Redesigning a minibinder against a Bacteroidales acetyltransferase

The target is a GNAT family N-acetyltransferase from Bacteroidales, possibly one domain of the full protein.

Target sequence: MTERSKIIRFSACDIERLLFRMSSQFTPPLSQQVDIQGYASKLSEHAEFLIMDAEQVDSLVAFYTNHKEHKAYIPLVWVDGAKRRRGIGVRMLTELHRHIKSEGIETVGLEVHKNNSSAYSLYSRLGYRVVEDRNNKWLMCFDL

The starting binder, a two-helix minibinder of 64 residues: MNFKKLSLSERYLHKIFYQMFMSHFRRKIERGEDAERARRILAFLERENKEVIKAIKEADKEEN

Co-folded model of the target and the binder:
Amino acid sequence: MTERSKIIRFSACDIERLLFRMSSQFTPPLSQQVDIQGYASKLSEHAEFLIMDAEQVDSLVAFYTNHKEHKAYIPLVWVDGAKRRRGIGVRMLTELHRHIKSEGIETVGLEVHKNNSSAYSLYSRLGYRVVEDRNNKWLMCFDL
Amino acid sequence: MNFKKLSLSERYLHKIFYQMFMSHFRRKIERGEDAERARRILAFLERENKEVIKAIKEADKEEN
């Protein structure tokens, strides 16, 4: 029996509903970091979402690709709070890396809030390195 | 719920919500917070979750 990842787009309305419900699971809460309505509009216009486990959707990652520059950016990573173990996030991001590499992407970047040590640990374990100090956030990058 | 009326993306959205809600109520049961009601709600969510999974699989079998 084979589980396969799915790449999907969501409407701005659906993303807004999603972000409001997951807001308190972020560090700091997502509503304190962004205007959720505006952020949902941006994600619906630009982002694809990778979902790893169709039978048990317990994580997702949004990503942008710039094929002309061979770069990707990850604006949003979510792992369900009851399932927050390094194995799930590592598997999901590894699958994303395989997918975008197959499309010719050479580097991927993300920002992580300095207060979010668990996310920082996840990205560091995957091989991401800090490339810029952005006040309350680190900009991290990984070469695919 | 009749998931067949929904697009594939809407089916995934509902699946994500069911996952979040099931995790919430499982945590309440673990903590003993209104556990009897939480178990009833969780049972309902688990049934709906099975139906949405079926609906996602049906949509995935259709070639687009």
């Amino acid at each position: 029996m084979t589980e396969r990842s799915k790449i999907i787009r969501f409407s701005a309305c659906d993303i807004e509903r999603l972000l409001f419900r997951m807001s308190s699971q972020f560090t700091p809460p997502l509503s304190q970091q962004v205007d959720i309505q505006g952020y949902a509009s941006k994600l619906s216009e630009h982002a694809e979402f990778l979902i790893m486990d169709a039978e048990q959707v317990d994580s997702l990652v949004a990503f942008y690709t710039n094929h002309k520059e061979h770069k990707a950016y990850i604006p949003l990573v979510w792992v369900d709070g009851a399932k927050r173990r390094r194995g799930i996030g590592v598997r999901m991001l590894t699958e994303l890396h395989r997918h975008i590499k197959s499309e010719g992407i050479e580097t991927v970047g993300l920002e992580v809030h300095k207060n979010n040590s668990s996310a920082y640990s996840l990205y560091s374990r995957l091989g991401y390195r800090v490339v810029e100090d952005r006040n309350n956030k680190w900009l991290m990058c990984f070469d695919l | 719920m009749n998931f067949k009326k929904l697009s594939l993306s809407e089916r995934y959205l509902h699946k994500i919500f069911y996952q979040m809600f099931m995790s919430h109520f499982r945590r309440k049961i673990e903590r003993g917070e209104d556990a009897e009601r939480a178990r009833r709600i969780l049972a309902f969510l688990e049934r709906e979750n099975k139906e949405v999974i079926k609906a996602i699989k049906e949509a995935d079998k259709e070639e687009n």

The site on the target has a hydrophobic floor that includes Ile8, Phe10, Leu18, Val57 and Trp78. Around it lie basic residues (Arg4, Lys6, Arg17, Arg21) and acidic ones (Asp14, Asp53, Glu55, Asp58, Asp80).

All structures and outcomes here are computed predictions, untested by experiment. Each variant is made from the best design so far, called the template, and compared with it. Residues below belong to the binder unless identified as the target's.

Phe17, in the first helix, rests against target Arg17, Leu18 and Arg21, while Asp60, in the second, forms a salt bridge with target Lys6. Is a gain, a loss or no change predicted from Phe17Glu with Asp60Glu?

A gain, and this variant becomes the template. Glu17 forms salt bridges with both arginines, while Glu60 only grazes target Lys6. Matching an acid to the arginine pair probably helps, though neither change is tested alone.

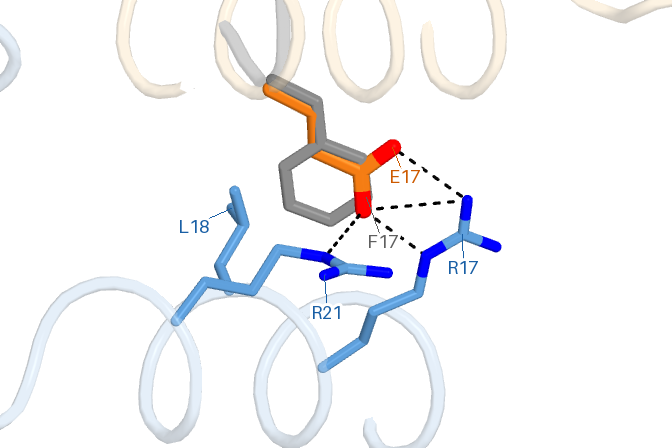
Phe17Glu beside target Arg17, Leu18 and Arg21, with the old side chain gray, the new one orange and target residues blue. The close-ups each come from a single predicted structure, whose polar contacts are dashed; the text counts only contacts that most of the models share.

Leu8 grazes target Lys6, Glu17 bridges the arginine pair, Phe21 lies against target Arg21, and second-helix Ile53 meets target Glu55. Do Leu8Val, Glu17Asp, Phe21Leu and Ile53Gln together raise predicted binding?

They don't; they lower it. Asp17 pairs only with target Arg17, Leu21 hardly reaches target Arg21, and Val8 has no stable contact, while Gln53 still meets target Glu55. Aspartate may be too short to span both arginines, but any of the four changes could contribute.

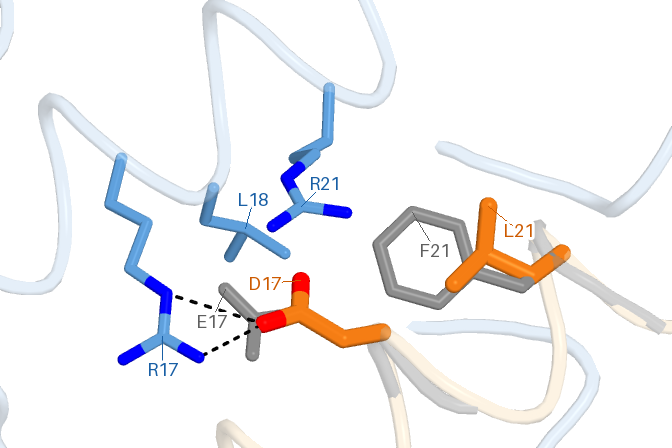
Glu17Asp and Phe21Leu beside target Arg17, Leu18 and Arg21.

Leu13, in the first helix, touches target Asp14, Arg17 and Leu18, and Ile53 touches target Glu55. Does Leu13Glu with Ile53Val weaken the modelled interaction?

Yes, greatly, and the binder can no longer be placed reliably. Repulsion between Glu13 and target Asp14 is a plausible cause, although Val53 cannot be cleared.

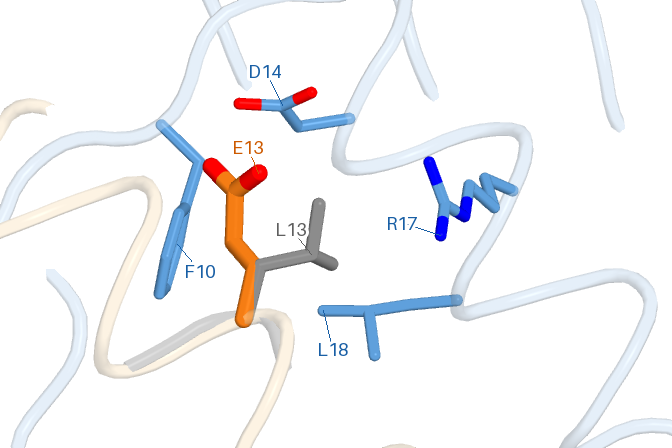
Leu13Glu, laid onto the template's pose, near target Phe10, Asp14, Arg17 and Leu18.

Is Leu13Ala alone, which trims that same leucine beside target Asp14, Arg17 and Leu18, predicted to improve on the template?

Yes, and it is carried forward. Ala13 sits against target Phe10 and Asp14. Elsewhere, Glu60 replaces Glu63 as the salt-bridge partner of target Lys6, and Ile16 leaves target Trp78. A small, uncharged side chain may let the helix settle more comfortably.

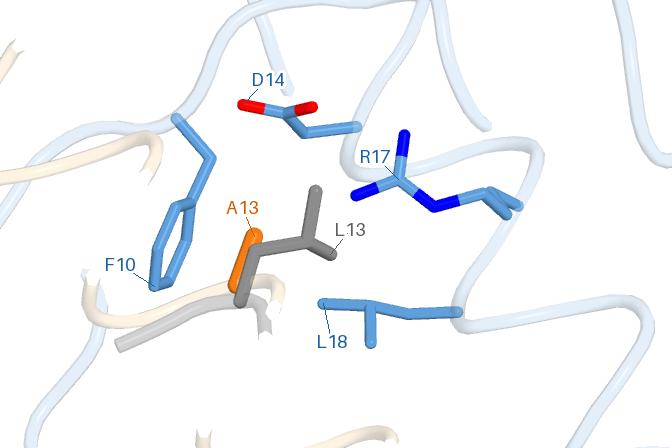
Leu13Ala beside target Phe10, Asp14, Arg17 and Leu18.

Asn2, in a loop, and Met22, in the first helix, have no lasting target contact; Phe21 meets target Arg21, and Ile53 meets target Glu55. Should we expect a gain, a loss or no change from Asn2Asp, Phe21Met, Met22Lys and Ile53Thr?

A gain, so all four join the template. Met21 keeps the arginine contact, Thr53 just brushes target Glu55, and Asp2 and Lys22 stay clear. Met20 now reaches target Leu18, while Glu17 lies less snugly against target Arg17. No single change can take the credit.

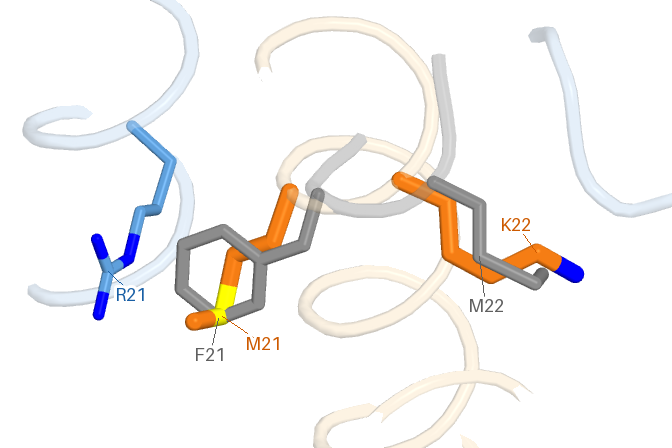
Phe21Met and Met22Lys, shown with target Arg21.

In the first helix, Glu10 skims target Asp14, and Ile16 nestles among target Phe10, Leu18, Val57 and Leu60. Would you say Glu10Lys with Ile16Met raises computed binding?

It doesn't; it lowers it, although Lys10 forms a salt bridge with target Asp14. Met16 gains target Trp78 but loses target Phe10. Branched isoleucine may fit this hollow better than flexible methionine, or the charge reversal may carry a hidden cost.

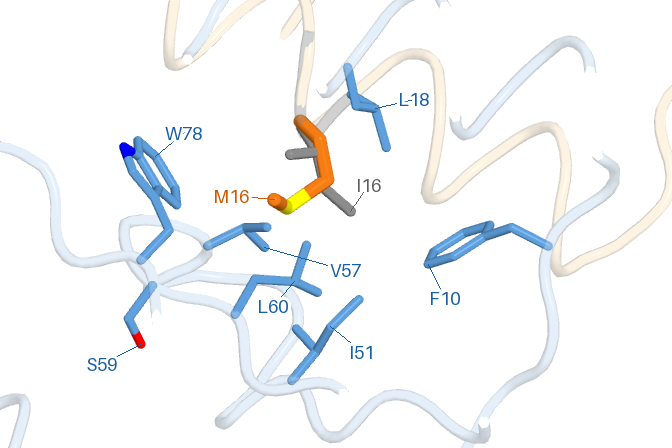
Ile16Met among target Phe10, Leu18, Val57, Leu60 and Trp78.

Glu17 pairs with target Arg17 and Arg21, and Met21 leans on the latter. Do Glu17Trp and Met21Ser weaken the predicted interaction?

No, it is essentially unaffected, and the template stays. Trp17 covers target Arg17, Leu18 and Arg21, and Ser21 hydrogen-bonds to target Arg21. Broad packing and a new hydrogen bond may offset the lost salt bridges.

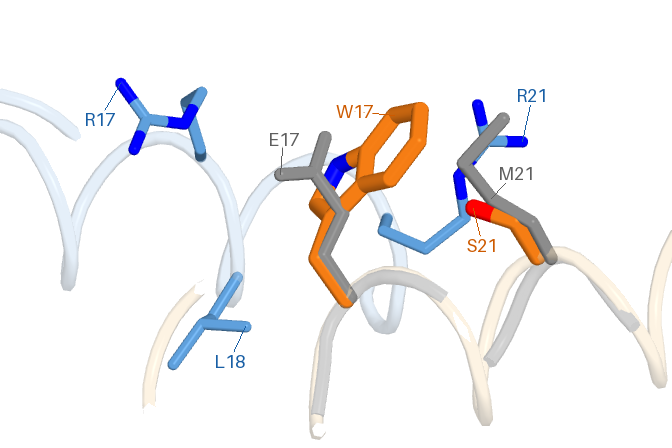
Glu17Trp and Met21Ser beside target Arg17, Leu18 and Arg21.

Lys15, in the first helix, lies along target Glu55 and Val57 and hydrogen-bonds to that glutamate's backbone. Is Lys15Glu predicted to be an improvement?

No, it is a large step backward, leaving no trustworthy pose. The change removes a hydrogen-bond donor and brings negative charge to an acidic target loop, which probably repels it.

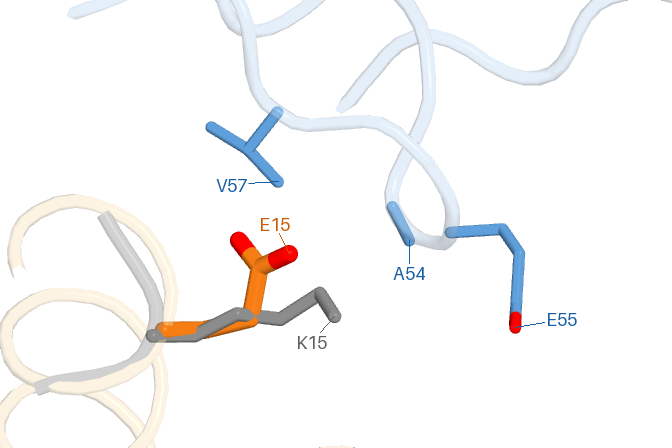
Lys15Glu, laid onto the template's pose, near target Ala54, Glu55 and Val57.

Glu46 and Lys61, in the second helix, make no consistent contact with the target. Do Glu46Phe and Lys61Ala bring a predicted gain, a loss or no change?

A gain, and both are kept. Neither new residue engages the target. Tyr12 acquires a hydrogen bond to target Arg4, while Lys15 loses its bond to the backbone of target Glu55. The contacts do not clearly explain the result, which may be indirect.

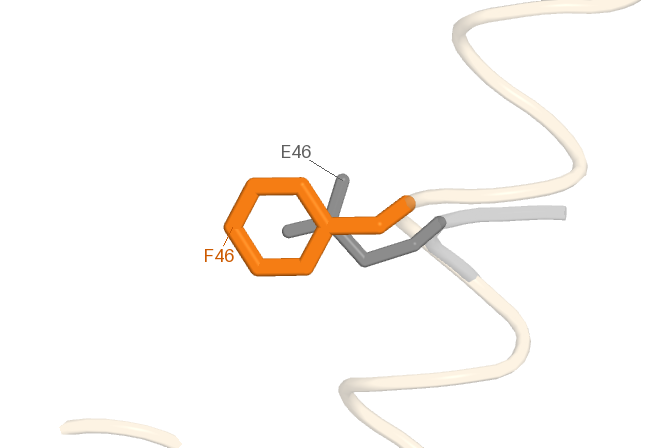
Glu46Phe, with no target residue close enough to draw.

Phe44, also in the second helix, likewise lacks a stable target contact. Does Phe44Met raise predicted binding?

It doesn't; it lowers it. Met44 stays off the target too. Tyr12 loses its bond to target Arg4, and Lys15 gives up target Asp53 and Gln56 while regaining the backbone of target Glu55. Perhaps the phenylalanine helps hold the binder's helices in position.

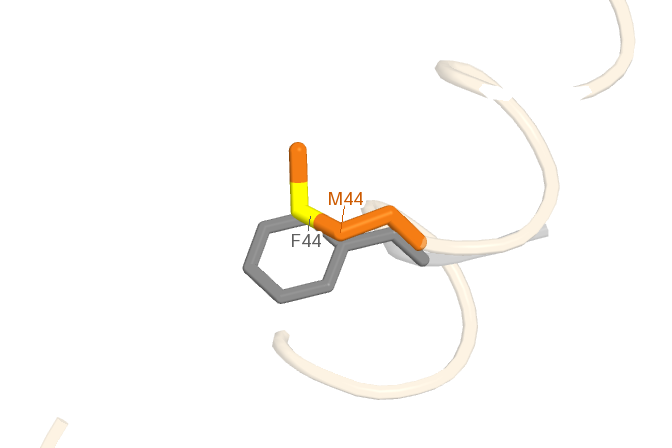
Phe44Met, with no target residue within drawing range.

In the first helix, His14 lightly touches target Arg17, and Ser23 hydrogen-bonds to target Asp80. Are His14Thr and Ser23Thr expected to weaken the interaction?

Yes, the modelled interaction weakens. Thr14 has no regular target partner, while Thr23 keeps the hydrogen bond and adds packing, and Ile16 regains target Trp78. These contacts explain little, though threonine's modest helix-forming tendency could matter at position 14.

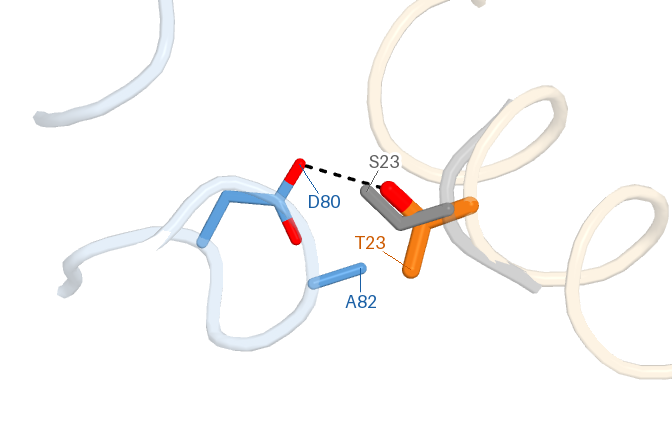
Ser23Thr beside target Asp80 and Ala82.

Gln19, in the first helix, lies along target Gln56, Val57 and Asp58 and hydrogen-bonds to target Asp58 and Asp80. Second-helix Asn49 bonds to the backbone of target Glu55. Is Gln19Phe with Asn49Gly predicted to beat the template?

No, it is roughly equal and is not kept. Phe19 presses against target Val57, Asp58, Trp78 and Asp80, Gly49 loses contact, and Tyr12 loses its bonds to target Arg4 and Asp53. Aromatic packing may compensate for the missing hydrogen bonds.

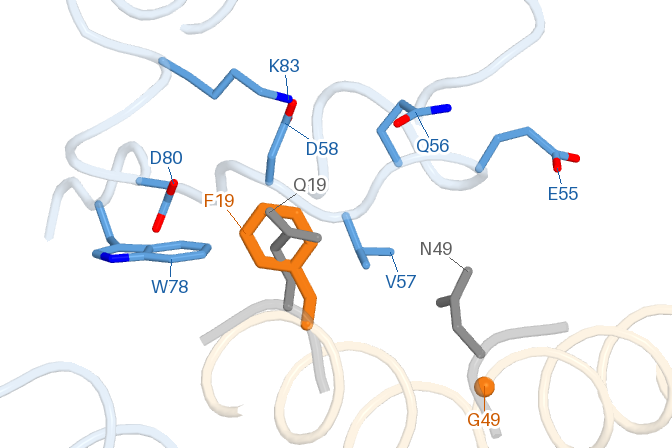
Gln19Phe and Asn49Gly near target Glu55, Gln56, Val57, Asp58, Trp78 and Asp80.

Ser9, in the first helix, sits against target Ile8 and Phe10, and Lys22 now brushes target Gln56. Is the prediction for Ser9Glu with Lys22Arg a gain, a loss or no change?

A large loss, with no dependable pose. A longer, charged side chain probably fits poorly against those two hydrophobic residues, although Arg22 may share the blame.

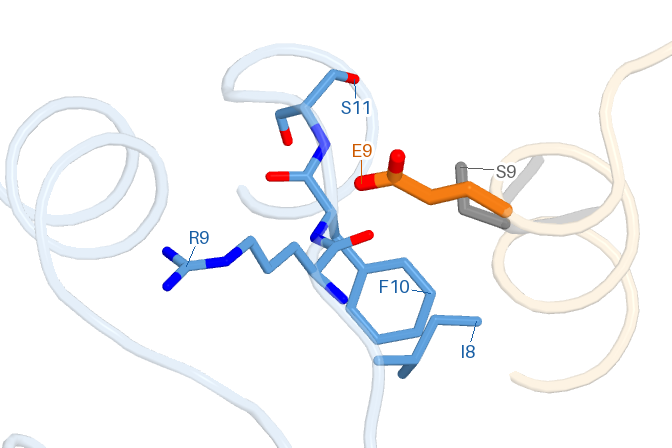
Ser9Glu, laid onto the template's pose, near target Ile8, Arg9, Phe10 and Ser11.

Ser9 still meets target Ile8 and Phe10, while second-helix Ala35 has no stable contact. Do Ser9Ala and Ala35Val raise computed binding?

They don't; predicted binding is flat, and the template stays. Ala9 lightly touches target Ile8, Arg9 and Phe10. This suggests that small size matters more here than serine's hydroxyl.

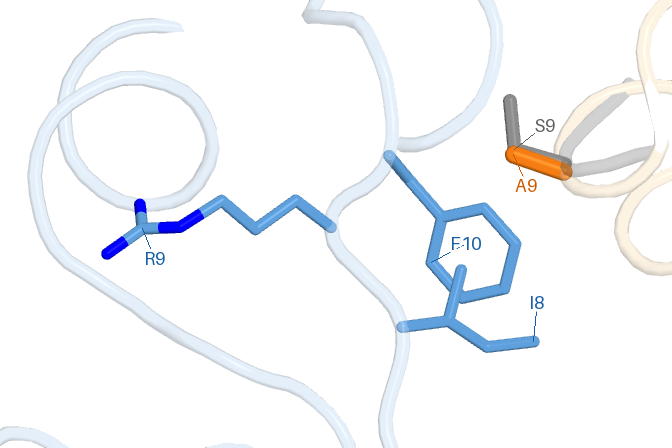
Ser9Ala beside target Ile8, Arg9 and Phe10.

Ser23 hydrogen-bonds to target Asp80, and second-helix Ala38 lies off the interface. Does Ser23Thr with Ala38Ser weaken the modelled interaction?

No, it is essentially unaffected, and neither change is kept. Thr23 again bonds to and rests against target Asp80, while Ser38 stays clear. Threonine seems tolerated at position 23, making His14Thr the likelier cause of the earlier loss.

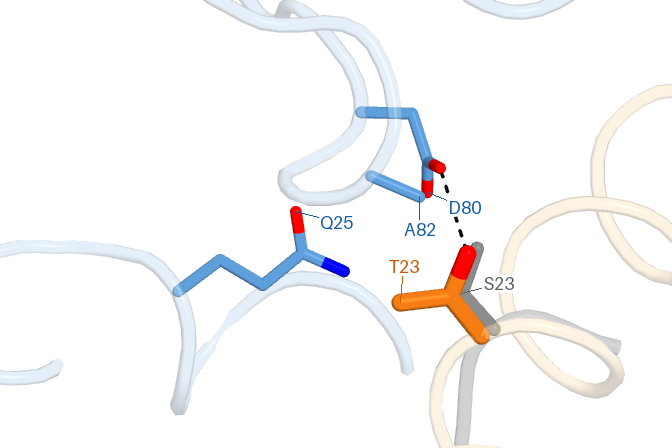
Ser23Thr beside target Gln25, Asp80 and Ala82.

Glu10 only skims target Asp14, and Met21 rests on target Arg21. Is Glu10Gln with Met21Trp predicted to be an improvement?

No, it is a large step backward, although both new residues keep those contacts. Tyr12 loses its bonds to target Arg4 and Asp53 and meets target Ala54, while Lys15 and Lys57 gain contacts with target Glu55. Bulky tryptophan may shift the binder, but its effect cannot be separated from that of Gln10.

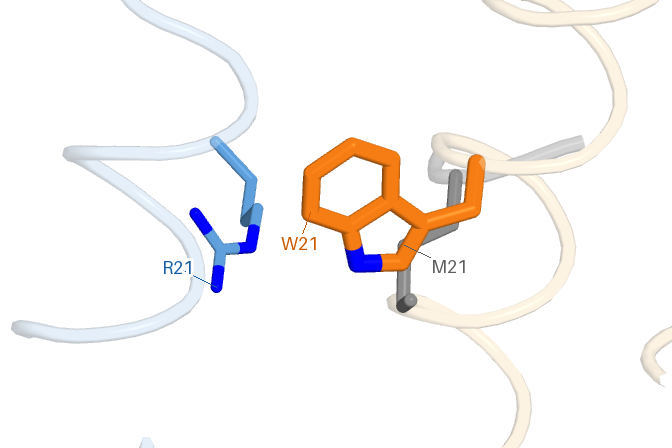
Met21Trp beside target Arg21.

The best design is therefore the variant that introduces Glu46Phe and Lys61Ala. It also carries Asn2Asp, Leu13Ala, Phe17Glu, Phe21Met, Met22Lys, Ile53Thr and Asp60Glu. It is predicted to be far better than the start, with a confidently modelled interface.

Final sequence: MDFKKLSLSERYAHKIEYQMMKSHFRRKIERGEDAERARRILAFLFRENKEVTKAIKEAEAEEN

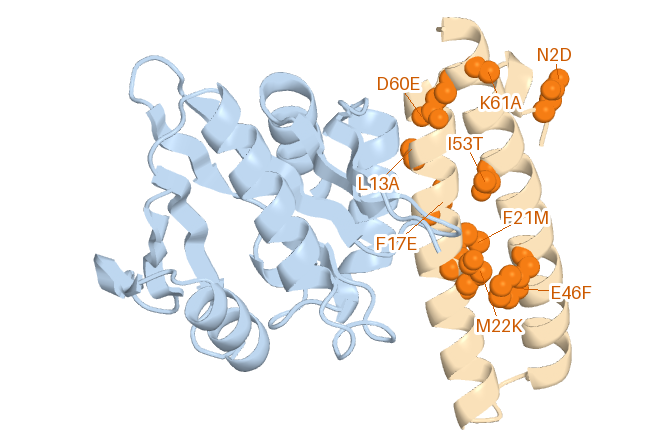
The final complex, with the target pale blue, the binder pale orange and side chains that differ from the start as orange spheres.

Against this target, the predictions favor an interface carried by the first helix, with small residues at positions 9 and 13 and with Tyr12, Ile16 and Met20 covering the hydrophobic floor. Around the edge, they favor complementary charges: Lys15 beside target Asp53, Glu17 between target Arg17 and Arg21, and second-helix Glu60 near target Arg4 and Lys6. Tyr12, Gln19, Ser23 and Asn49 supply hydrogen bonds, and Met21 rests on target Arg21. Trp17 and Phe19 each break even alongside a partner change, and Phe44 is worth keeping despite lying off the interface.

The predictions argue most clearly against glutamate at position 15, and probably at 9 and 13. With less certainty, because these changes come in combinations, they also disfavor aspartate at 17, methionine at 16, threonine at 14, tryptophan at 21 and replacing Glu10.